Interviewer: The target is alkylated DNA repair dioxygenase AlkB, possibly one domain of it: MTERFVSRHDEPLTSNDLEICQRALDGILARLKVGKDTEEAQRAAAIIIELYRQGVHQDKQLVELAAVARGVGNPD

The starting antibody Fv, with each chain numbered sequentially, is: VH: QVHLVQSGAEVKKPGASVKVSCKASGYTVTGYDMHWVRQAPGQRLEWMGWILPLIDDTRYSQKFQDRVTITRDTSASTAYMELSSLRSEDTAVYYCALIIVTSSGNRLEIWGQGTMVTVSS VL: DIVMTQSPDSLAVSLGERATINCKSSQNLYSSDIKQNALAWYQQKPGQPPKLLFYWASIRQSGVPDRFSGSGSGTDFTLTISSLQAEDVAVYYCHQTNDNPPTFGGGTKVEIK

Folding the sequences together gives this model.
């Protein structure tokens, strides 16, 4: 069984998991020019953590999907 | 430059509680993992738990889960670790550590200076 | 828990000579998510907090001298000091972050012979 198909929604995140999420958060906040101590940052972090728990484990993918979820599209 | 400054040394009796503070100077404690680690004299480092301030999520080592509480005060840029029901084997230096990871993959770790907690009769 | 076993417990090395510290984990530390081994090395001097030397087994932290190197994969890892200096006298710890709880090795005390 590959790790890709294992649900981890109720499991504690590891330091590796949080590192990937933190990289993604840093990336989207830089894109949005949003400070880390803001409500926007908290919403982005929550979206990233949820995407991670649903199986999205690549930081670049997390950034793109979180941007879409917030209604911030890619450049056309 | 970020610095972590911990509260001063404590001497406690068995059964008491201790609350160690960890203040970040130069920014708020909202964007990065903060870990608590202890080291008994002559022993290895031992992870106790962490807090992820952005979502106010805490996780504890199973060993300490029933005795440790990690909290934060964002307005004061301070995190706290409280250990209850102290025993002599809890005598140790307690550290807070902040892990910063950038989108470019650079990693920076900032450690507090340590807080000696002595538990003796 | 992942058990981290260091060897030797202590090591006496002449100035300018090579010091080799081994670390073995009870489980594979390779993470497919980060495509790295989740292994770090720390240096700790008396009365001081630990200082990060390497993360992901071999990635040097800024400010760590070139004489230090980290290597290994899977369950077997090595920290090497190619030419020991006086300021390198310390206890060295390996540390895994691949599974909860994160755990440390027992340490290796490096002294000058």

Designer: All structures and binding effects here are computed rather than measured, and may be mistaken.

Interviewer: The first edit is light D33W. The starting design has no reliable pose, so the aspartate's contacts are unknown. Does the variant attach better?

Designer: No, it is predicted to attach less well. Its placement is also uncertain, so contacts cannot explain why.

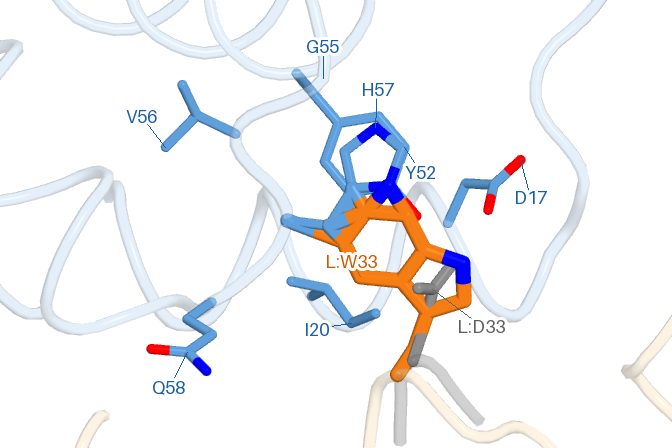
Light D33W near target D17, Y52 and H57, with the old side chain gray, the new one orange and target residues blue. Only one of the repeated predictions is pictured each time, with dashes for its possible hydrogen bonds; the description keeps to bonds found in a majority of the models.

Interviewer: Heavy Y32K and heavy G105R come together, again with no known contacts. Does this variant retain less affinity than the start?

Designer: Yes, it is predicted to retain less. The added positive charges bring no settled pose, and neither edit can be blamed separately.

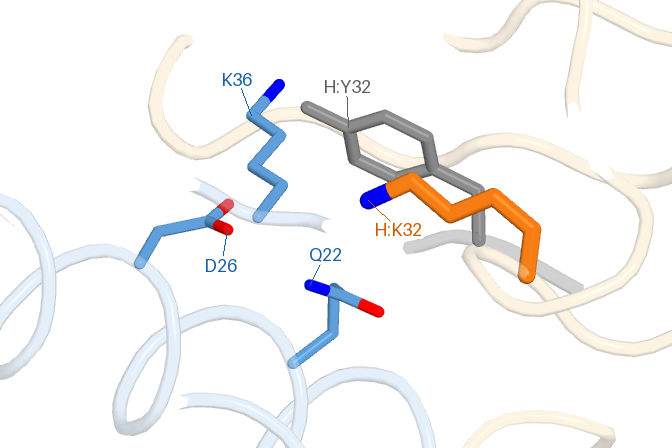
Heavy Y32K near target Q22, D26 and K36.

Interviewer: Which way does affinity move with light D99P, at an equally unplaced aspartate in CDR-L3?

Designer: Downward, in the prediction. Proline might constrain the loop unfavorably, but there is no dependable structure to check.

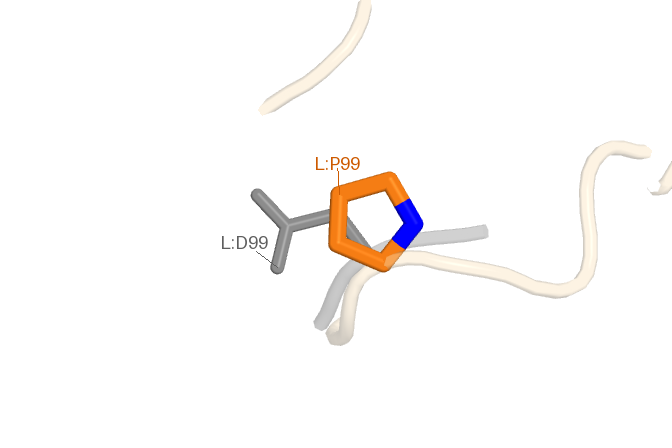
Light D99P, with the old binder laid onto the new pose and no target residue close enough to draw.

Interviewer: Heavy V101S replaces a CDR-H3 valine whose contacts are unknown. Is this a weaker or stronger partner?

Designer: Apparently neither. Predicted binding is about the same and the pose remains unresolved, so the start stays the working design.

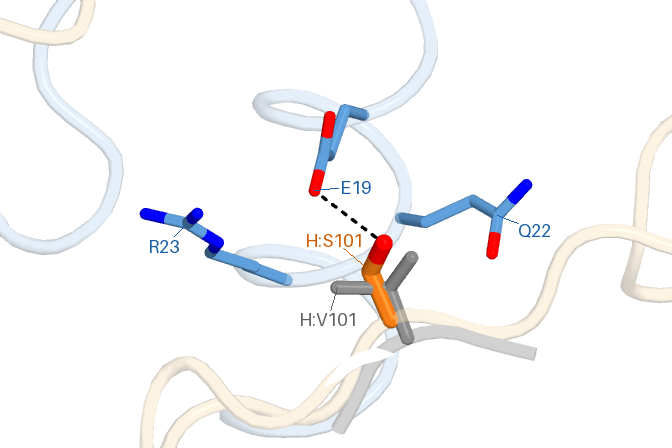
Heavy V101S near target E19, Q22 and R23.

Interviewer: Does pairing heavy L54I with light D99Y, both without established contacts, cost any binding?

Designer: No, it gains predicted binding, and a credible pose appears. Heavy I54 in CDR-H2 rests against target A41 and A45, while light Y99 only grazes target T14. Isoleucine's branching may suit the helix surface those small alanines leave open, though neither edit can take sole credit. Both enter the working design.

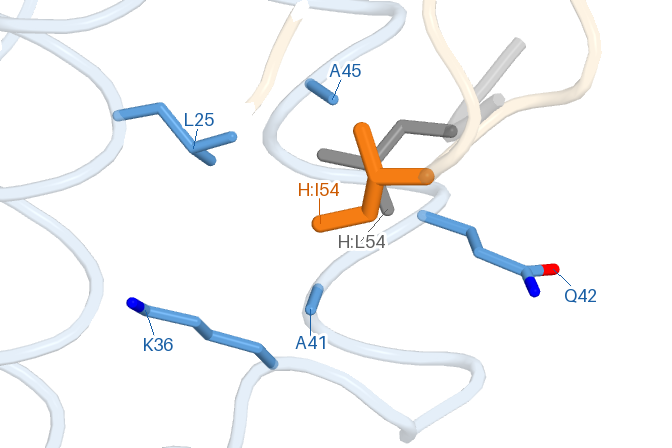
Heavy L54I near target A41, Q42 and A45.

Interviewer: In that pose, light D33 in CDR-L1 hydrogen-bonds to target Y52 and H57 and leans on the histidine, but lies near the similarly charged target D17. Does light D33R attach better?

Designer: No, it is expected to attach less well, and the pose becomes uncertain. Aspartate's small size and hydrogen bonds may matter more than relieving the repulsion, which also fits the tryptophan result.

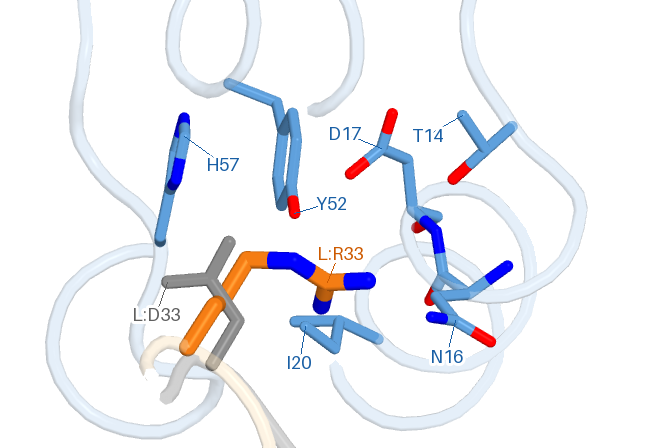
Light D33R, laid onto the earlier design's pose, near target D17, Y52 and H57.

Interviewer: Light T97 in CDR-L3 touches target S15 and hydrogen-bonds to target N16. Does light T97S retain less affinity than the working design?

Designer: Yes, far less by prediction, with no trustworthy pose. Serine keeps the hydroxyl but lacks a methyl group, which may help steady this particular design against target S15.

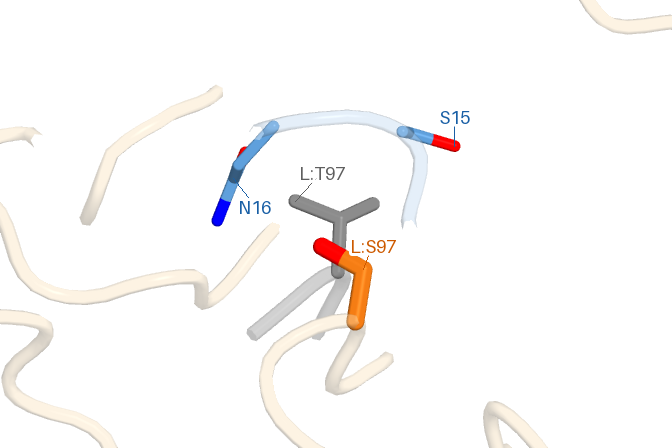
Light T97S beside target S15 and N16.

Interviewer: Heavy T102 in CDR-H3 just brushes target R23 and D26. Where does affinity go with heavy T102R?

Designer: Upward, as modelled. The arginine lies against target D26, and heavy R59 gains contact with target P12. A long, positive side chain probably suits that aspartate enough to offset the nearby positive target K36. The edit is kept.

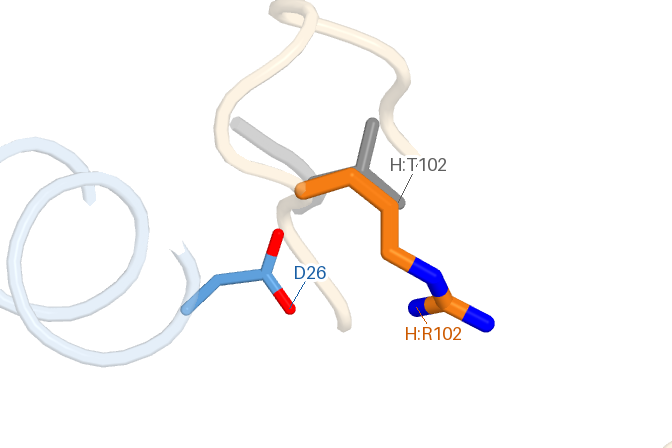
Heavy T102R beside target D26.

Interviewer: Next come heavy Y27N and light D33E together. The tyrosine has no consistent target contact, while the aspartate still bonds to target Y52 and H57. Weaker or stronger?

Designer: Weaker, the prediction suggests. Light E33 touches target H57 but loses both hydrogen bonds. The pose shifts: among other changes, heavy W50 gains target S15, while heavy D33 loses target L18 and Q22. Glutamate may be too long for the site, but the heavy edit could also contribute.

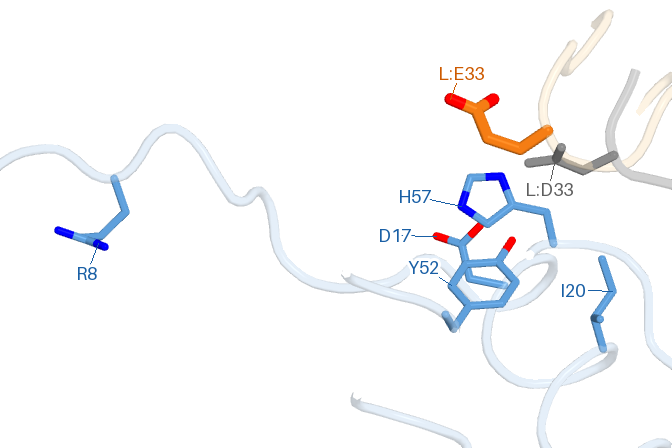
Light D33E near target D17, Y52 and H57.

Interviewer: Light S31 in CDR-L1 scarcely reaches target N16. Does light S31Y cost anything?

Designer: Yes, some predicted binding is lost. The tyrosine reaches target R8, but light I34 loses target N16, and light N100 loses its hydrogen bond to the backbone of target P12. The bulky ring seems to disturb more useful contacts than it adds.

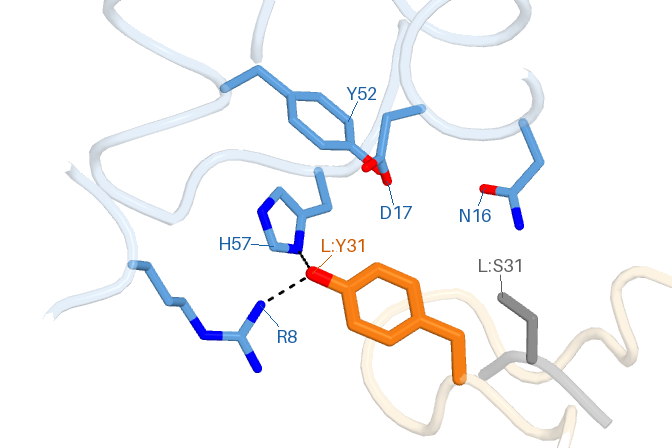
Light S31Y near target R8, N16 and D17.

Interviewer: Heavy D33 in CDR-H1 contacts target L18 and hydrogen-bonds to target Q22. Does the binder attach better after heavy D33I?

Designer: Yes, it is predicted to attach better. Isoleucine nestles against target L18, E19 and Q22, while the heavy G31 backbone picks up a hydrogen bond to that glutamine. A nonpolar side chain likely suits the leucine and avoids placing negative charge beside the glutamate. This joins the working design.

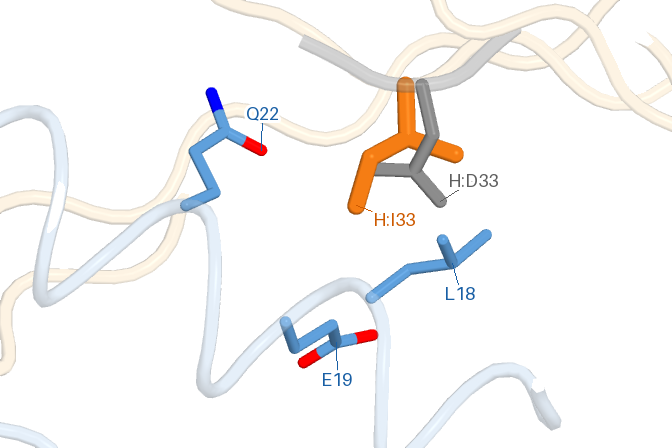
Heavy D33I beside target L18, E19 and Q22.

Interviewer: Heavy N106 in CDR-H3 makes no lasting target contact. Does heavy N106S retain less affinity?

Designer: Yes, the computed affinity is lower. Serine makes no regular contact either, so the interface does not explain the loss.

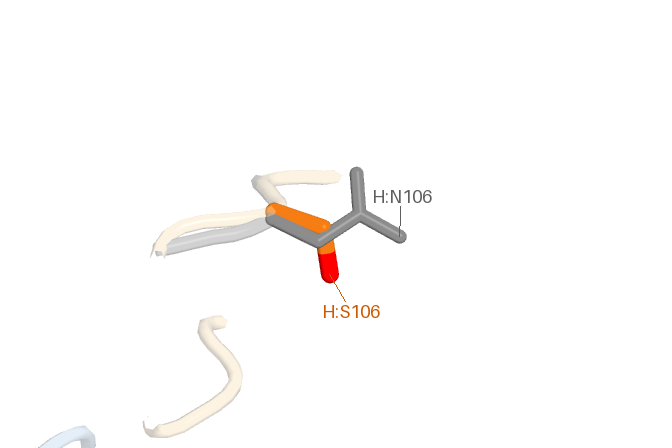
Heavy N106S, with no target residue close enough to draw.

Interviewer: Heavy G31 in CDR-H1 has that backbone bond to target Q22. Which direction does affinity take with heavy G31D?

Designer: Upward, by prediction. The aspartate forms a salt bridge with target K36, and the heavy T30 backbone takes over the bond to target Q22. The likely benefit is adding a charge pair while keeping the glutamine engaged. The edit carries forward.

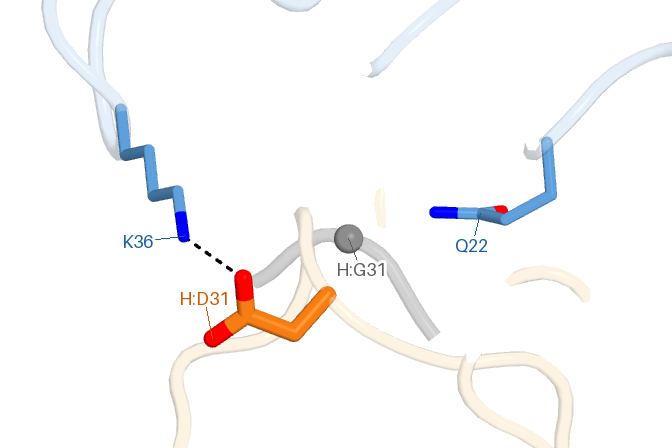
Heavy G31D near target Q22 and K36.

Interviewer: Heavy I99 in CDR-H3 sits against target E19. Does heavy I99T make a weaker or stronger partner?

Designer: Much weaker, it appears from the prediction, and no reliable pose remains. The smaller, more polar threonine probably cannot replace isoleucine's packing along the glutamate's carbon chain.

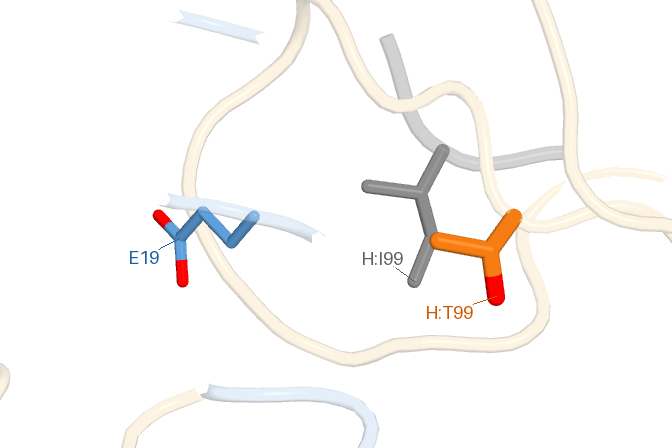
Heavy I99T beside target E19.

Interviewer: Light T97 still touches target S15 and bonds to target N16. Does light T97S cost anything in the current working design?

Designer: No, predicted binding roughly holds. Serine keeps the bond to target N16 but loses the contact with target S15. Since this edit was so damaging earlier, the heavy-chain edits adopted in between may have made the methyl group dispensable. With no gain, threonine stays.

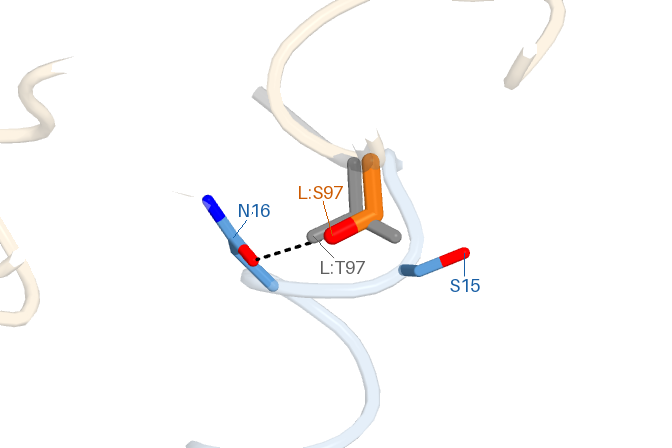
Light T97S beside target S15 and N16.

Interviewer: Heavy D31 forms the salt bridge with target K36. Does the binder attach better after heavy D31Q?

Designer: No, it is predicted to attach far less well. Glutamine touches target K36 without pairing charges. Heavy T30 loses its contact with that lysine and its bond to target Q22, although heavy Y32 now meets that glutamine. With both glycine and glutamine faring worse than aspartate, the negative charge seems important.

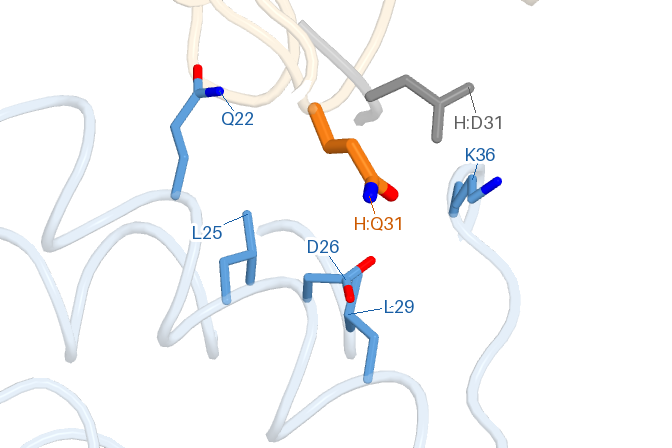
Heavy D31Q near target Q22, D26 and K36.

Interviewer: Which design comes out best overall?

Designer: The one carrying heavy G31D, D33I, L54I and T102R with light D99Y. Its predicted binding is far better than the start's, with moderate confidence in the modelled interface.

Its sequence is: VH: QVHLVQSGAEVKKPGASVKVSCKASGYTVTDYIMHWVRQAPGQRLEWMGWILPIIDDTRYSQKFQDRVTITRDTSASTAYMELSSLRSEDTAVYYCALIIVRSSGNRLEIWGQGTMVTVSS VL: DIVMTQSPDSLAVSLGERATINCKSSQNLYSSDIKQNALAWYQQKPGQPPKLLFYWASIRQSGVPDRFSGSGSGTDFTLTISSLQAEDVAVYYCHQTNYNPPTFGGGTKVEIK

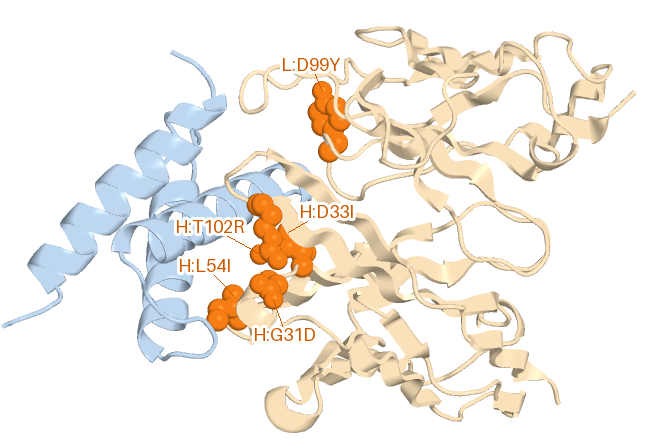
The whole final complex, with the target pale blue, the binder pale orange and side chains that differ from the start as orange spheres.

Interviewer: What does this target want from a binder?

Designer: The predictions favor nonpolar heavy-chain packing against its helices. Heavy I33, W50, I99 and V101 together cover target L18, E19, Q22 and R23, while heavy L52, I54 and I55 cover the patch around target A41, A45 and I49. Complementary charges accompany that packing: in the final model, heavy D31 pairs with target K36, heavy D57 with target R53, heavy R102 with target D26, and heavy R107 with target E19.

From the light chain, they favor compact hydrogen-bonding groups: light D33 for target Y52 and H57, light T97 and N98 for target N16, and light N100 for the backbone of target P12 and L13.

They argue against larger residues at light 31 and 33, threonine at heavy 99, and losing the charge at heavy 31. They also favor keeping threonine at light 97, where tolerance for serine depends on the rest of the interface.